Student: The target is small ribosomal subunit protein eS6: MAFKIVISEPKSKKAWQIEKDAPSLIGKKIGEKIDGSLIGLSGFTLQITGGSDKEGFPMRYDLDGVARKKALLTKGVGFRGTKKIRKVKYKVKGMRKRKYIRGNTVSDSIIQVNLKVVEGEGDIPVILGIPPKEKKEEPKPEEKPKEEQKPKEEPKKEGE

The starting nanobody, numbered sequentially, is: QVQLQESGGGLVQAGGSLRLSCAASGSTLSIYWEGWYRQAPGKEREFVAAIFSLGNTYYRDSVKGRFTISRDNAKNTVYLQMNSLKPEDTAVYYCAAEVLRRDYSKAYWGQGTQVTVSS

Tutor: Every structure and every effect on binding here is computed, not measured.

Student: The binder's Glu98 forms a salt bridge with target Lys28 and rests against Leu38. With Glu98→Arg, would binding suffer?

Tutor: Yes, predicted binding suffers badly, and the starting design remains the incumbent. No reliable pose emerges, but arginine probably replaces attraction to Lys28 with repulsion.

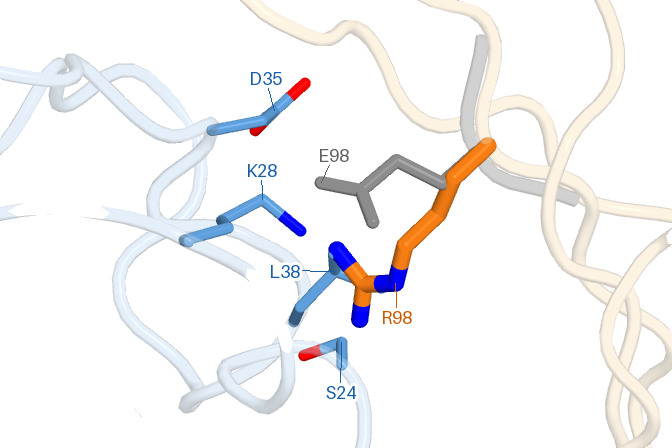
Glu98→Arg, overlaid on the earlier pose, with the old side chain gray, the new one orange, and target Ser24, Lys28, Asp35 and Leu38 blue. Only one of the repeated predictions is pictured each time, with dashes for its possible hydrogen bonds; a bond that most other predictions lack is treated as absent in the text.

Student: Tyr59 grazes target Met1, and Ser105 makes a backbone hydrogen bond with target Lys33. Do Tyr59→Arg and Ser105→Lys together raise affinity?

Tutor: No, predicted affinity is about unchanged, and neither is kept. Arg59 finds no lasting contact. Lys105 touches target Lys28, forms a salt bridge with Glu32 and shifts its backbone bond to Asp35, yet the pair brings no net benefit.

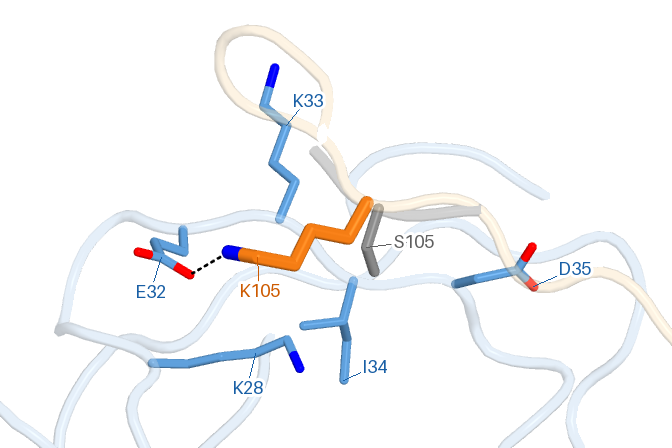
Ser105→Lys beside target Lys28, Glu32, Lys33 and Asp35.

Student: Leu54, in CDR2, has no stable target contact. Is Leu54→Asn a gain, a loss or neutral?

Tutor: A predicted gain, making this variant the incumbent. Asn54 has no stable contact either, so the contacts do not explain it.

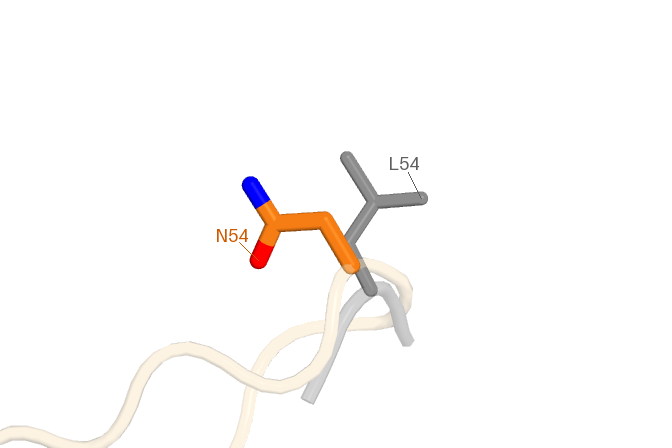
Leu54→Asn, with no target residue close enough to show.

Student: Tyr104, in CDR3, lies against target Lys33. Does Tyr104→Asp lose or gain affinity?

Tutor: Neither, by prediction, so tyrosine stays. Aspartate also lies against Lys33, but the opposite charges yield no salt bridge.

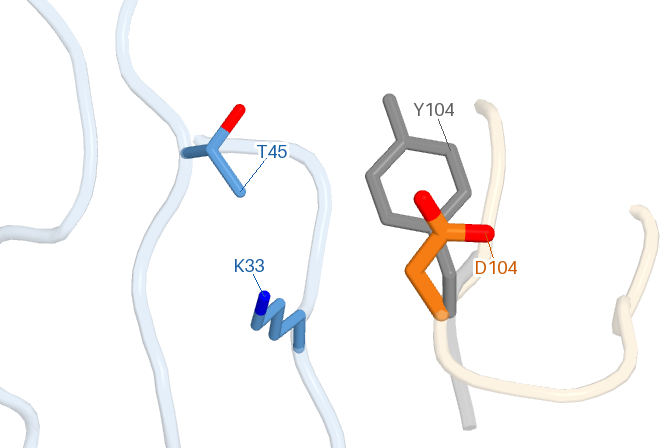
Tyr104→Asp beside target Lys33 and Thr45.

Student: Trp33, in CDR1, touches target Ser24 and Leu38. How does Trp33→Phe affect affinity?

Tutor: Computed affinity increases, and Phe33 is carried forward. It keeps Ser24 but leaves Leu38. The binder's Tyr32 moves its hydrogen bond from the target's Ile26 backbone to Lys28, and binder Ser105 adds a backbone bond to target Asp35. A smaller ring may let the loops settle better.

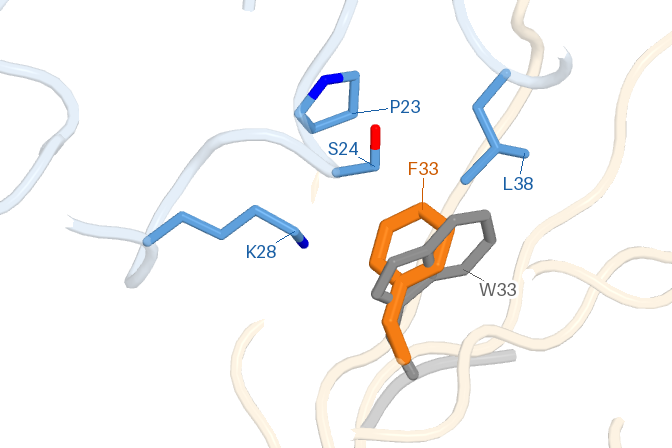
Trp33→Phe beside target Pro23, Ser24, Lys28 and Leu38.

Student: Tyr32 now bonds to target Lys28, while CDR3's Leu100 has no lasting contact. After Tyr32→Asn and Leu100→Arg, does binding go down?

Tutor: No, predicted binding goes up, and both join the incumbent. Asn32 only brushes Lys28. Arg100 lies along Lys28, hydrogen-bonds to the target's Gly27 backbone and forms a salt bridge with its Glu32. Those contacts could explain the gain, but neither change is tested alone.

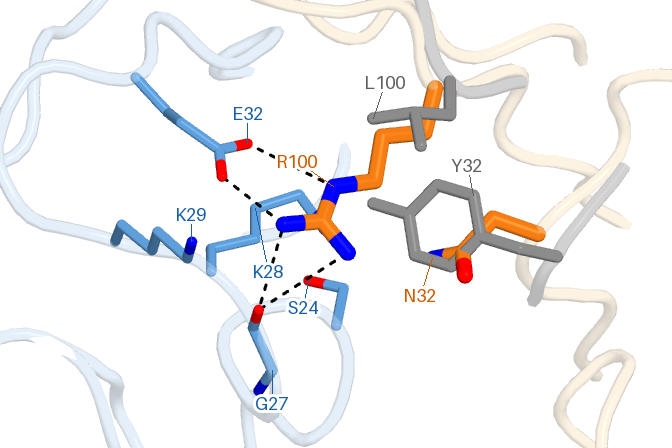
Tyr32→Asn and Leu100→Arg beside target Gly27, Lys28 and Glu32.

Student: Given that light contact with Lys28, would binding suffer with Asn32→Ser?

Tutor: No, it is expected to hold steady, and Asn32 stays. Serine makes no stable contact, suggesting that this touch matters little.

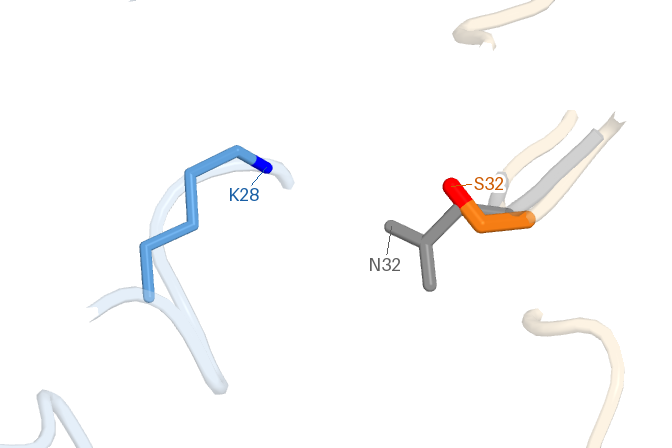
Asn32→Ser beside target Lys28.

Student: Tyr104 still rests on target Lys33. Does Tyr104→Gln improve affinity?

Tutor: No, modelled affinity is about the same, so the incumbent stands. Glutamine keeps that contact. Target Asp35 loses its backbone bond to binder Ser105 and its salt bridge to binder Lys106, apparently at little cost.

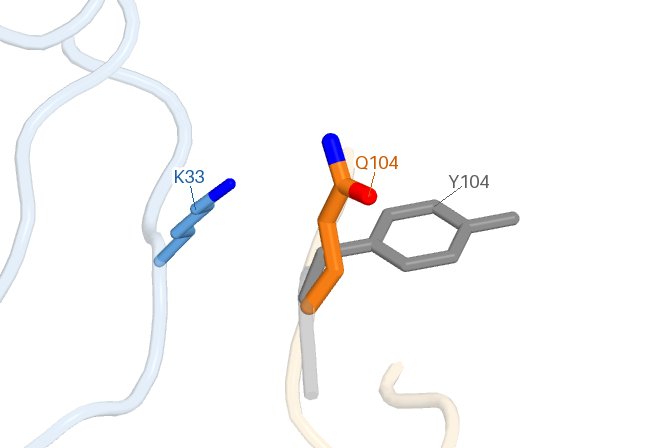
Tyr104→Gln beside target Lys33.

Student: Ala107, in CDR3, sits against target Asp35 and Leu38, and its backbone hydrogen-bonds to Asp35. Is Ala107→His a gain, a loss or neutral?

Tutor: A large predicted loss, so alanine stays. Histidine keeps those contacts and adds a hydrogen bond to Asp35. However, the binder's Phe52, Glu98 and Lys106 lose contact with target Pro23, Leu38 and Asp35 respectively, and Arg100's charge comes close to the similarly positive target Lys28. The extra bulk probably displaces the surrounding interface.

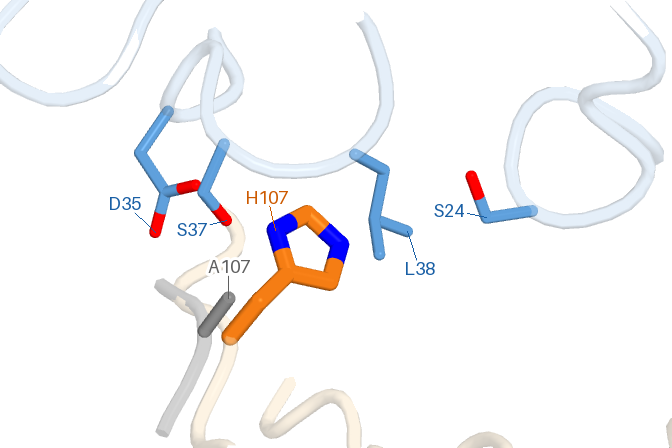
Ala107→His beside target Asp35, Ser37 and Leu38.

Student: Arg102, in CDR3, just reaches target Glu32. Does Arg102→Pro lose or gain affinity?

Tutor: Neither is predicted, and it is not kept. Proline has no lasting contact, and binder Asp103 loses its backbone bond to target Lys33. Both interactions seem dispensable.

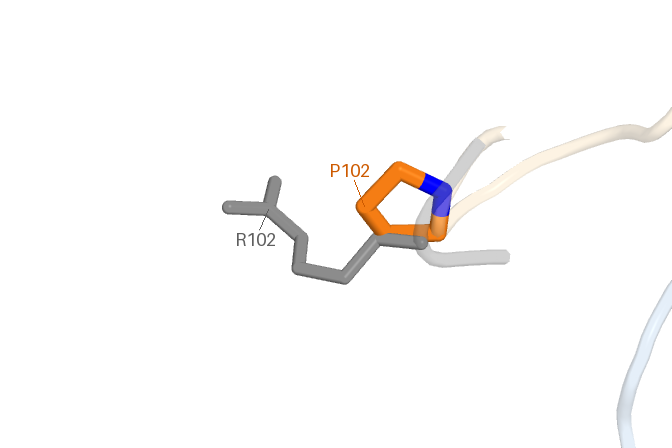
Arg102→Pro, with no target residue near enough to draw.

Student: Asp103 has that backbone bond in the incumbent. What does Asp103→Glu do to affinity?

Tutor: Nothing discernible in the prediction, so Asp103 stays. Glutamate preserves both the charge and the bond.

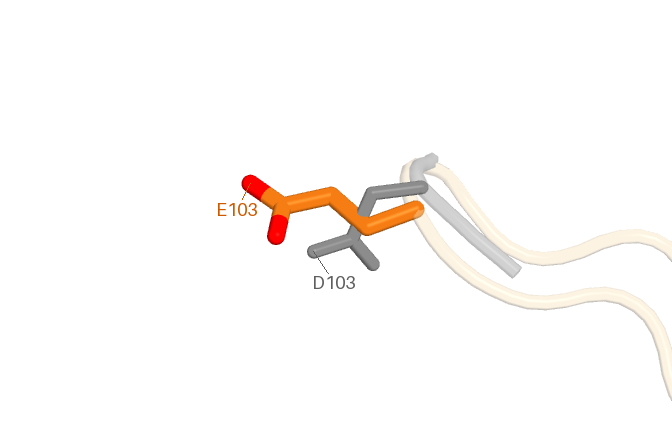
Asp103→Glu, with no target residue in view.

Student: After Tyr104→Glu, again at the contact with target Lys33, does binding go down?

Tutor: No, computed binding stays level, and tyrosine remains. Glutamate touches Lys33, while binder Lys106 loses its salt bridge to target Asp35. As with aspartate, negative charge seems to offer no advantage.

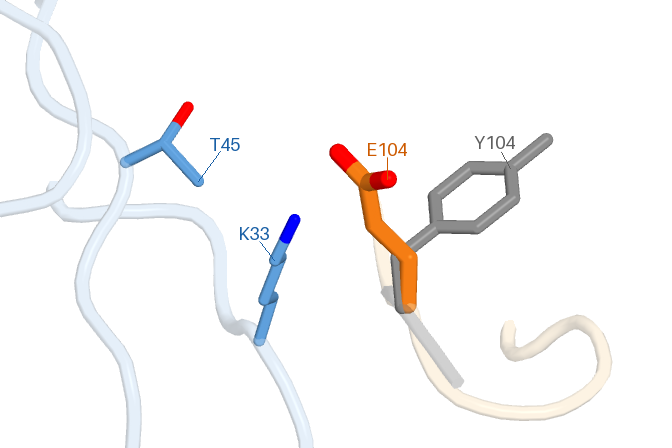
Tyr104→Glu beside target Lys33 and Thr45.

Student: Ser105 pairs its backbone with those of target Lys33 and Asp35. Would binding suffer with Ser105→Met?

Tutor: No, it is predicted to hold steady, and serine stays. Methionine keeps both bonds and touches target Lys28. Meanwhile, binder Arg100 loses its contacts with target Gly27 and Lys28, and binder Asp103 its bond to Lys33, so gains and losses may cancel.

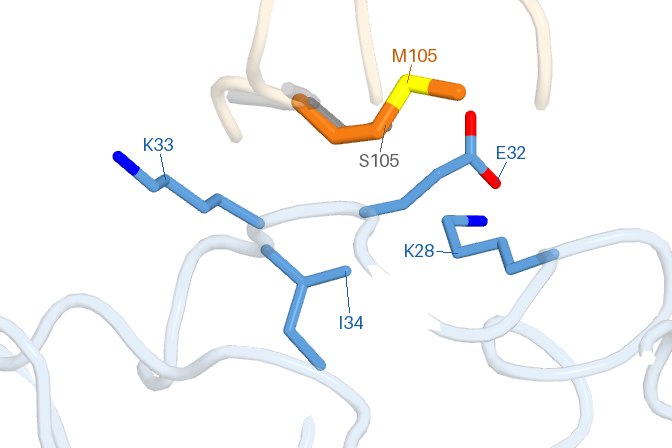
Ser105→Met beside target Lys28, Glu32, Lys33 and Ile34.

Student: Asp103 meets target Lys33 through its backbone. Does Asp103→Trp raise affinity?

Tutor: No, predicted affinity is essentially unchanged, and the incumbent stands. Tryptophan makes the same bond, which probably depends little on this side chain.

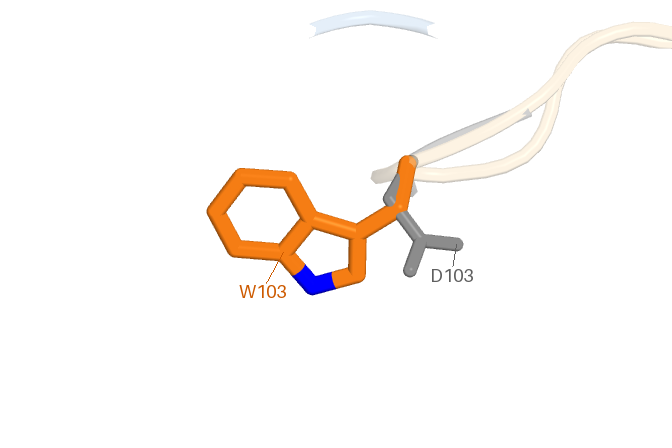
Asp103→Trp, with no target residue close enough to show.

Student: Arg102 still grazes target Glu32. Is Arg102→Lys a gain, a loss or neutral?

Tutor: Neutral in the model, so arginine stays. Lysine offers the same charge and the same faint contact.

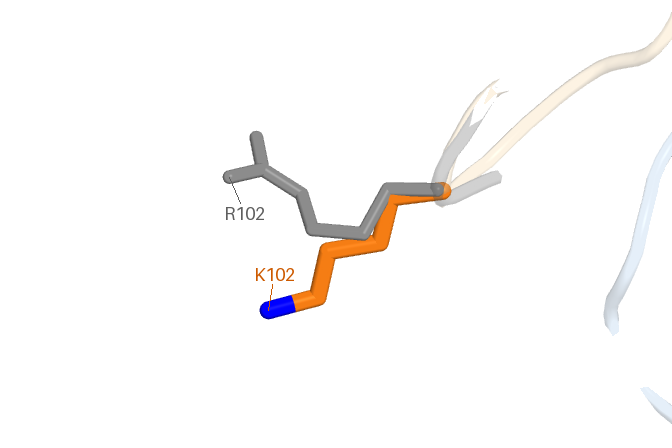
Arg102→Lys, with no target residue in view.

Student: Phe33 now rests on target Pro23 and Ser24. Does Phe33→Met lose or gain affinity?

Tutor: Neither, as computed, and Phe33 remains. Methionine keeps only Ser24, and Arg100's charge moves near target Lys28. Like phenylalanine, it may suit the site by being smaller than tryptophan.

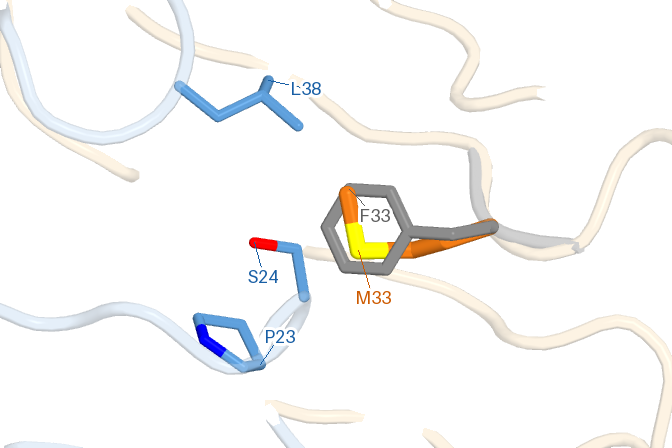
Phe33→Met beside target Pro23, Ser24 and Leu38.

Student: Phe52, in CDR2, touches target Pro23, while Glu98 pairs with target Lys28 and touches Leu38. How do Phe52→Tyr and Glu98→Lys together affect affinity?

Tutor: Predicted affinity falls sharply, and neither is kept. The binder cannot be placed reliably, leaving its contacts unknown. Repulsion from Lys28 would fit the earlier Glu98→Arg result, though Tyr52's share cannot be separated.

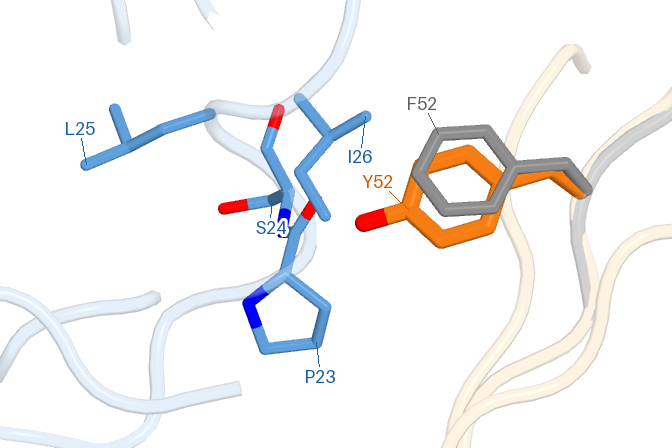
Phe52→Tyr, overlaid on the earlier pose, beside target Pro23, Ser24, Leu25 and Ile26.

Student: Which design is best overall?

Tutor: The one carrying Tyr32→Asn, Trp33→Phe, Leu54→Asn and Leu100→Arg, which has a confidently modelled interface and is predicted to bind far better than the start: QVQLQESGGGLVQAGGSLRLSCAASGSTLSINFEGWYRQAPGKEREFVAAIFSNGNTYYRDSVKGRFTISRDNAKNTVYLQMNSLKPEDTAVYYCAAEVRRRDYSKAYWGQGTQVTVSS

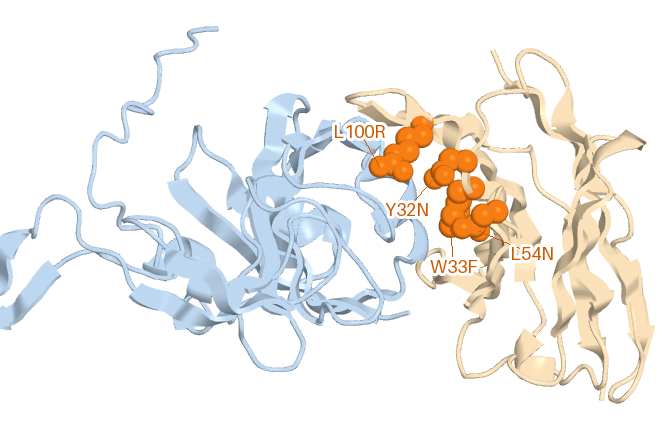
The final complex, with the target pale blue, the binder pale orange and the changed side chains as orange spheres.

Student: What does this target want from a binder?

Tutor: The predictions favor an acidic side chain at binder position 98, facing target Lys28, and a small one at 107, against target Asp35 and Leu38. They favor Arg100 reaching target Gly27 and Glu32, at least alongside asparagine or serine at 32. Phenylalanine or methionine suits 33, and asparagine is preferred to leucine at 54 for unclear reasons.

The binder's aromatic Phe47, Phe52 and Tyr58 gather around target Pro23, its Tyr37 and Trp109 cover target Leu38, and its Glu44 pairs with target Lys20, though none is varied alone. Binder positions 103 and 105 hold the target's strand through backbone bonds, and 102 through 105 tolerate every replacement tried without improving. Above all, the predictions favor avoiding positive charge at 98 and histidine's bulk at 107.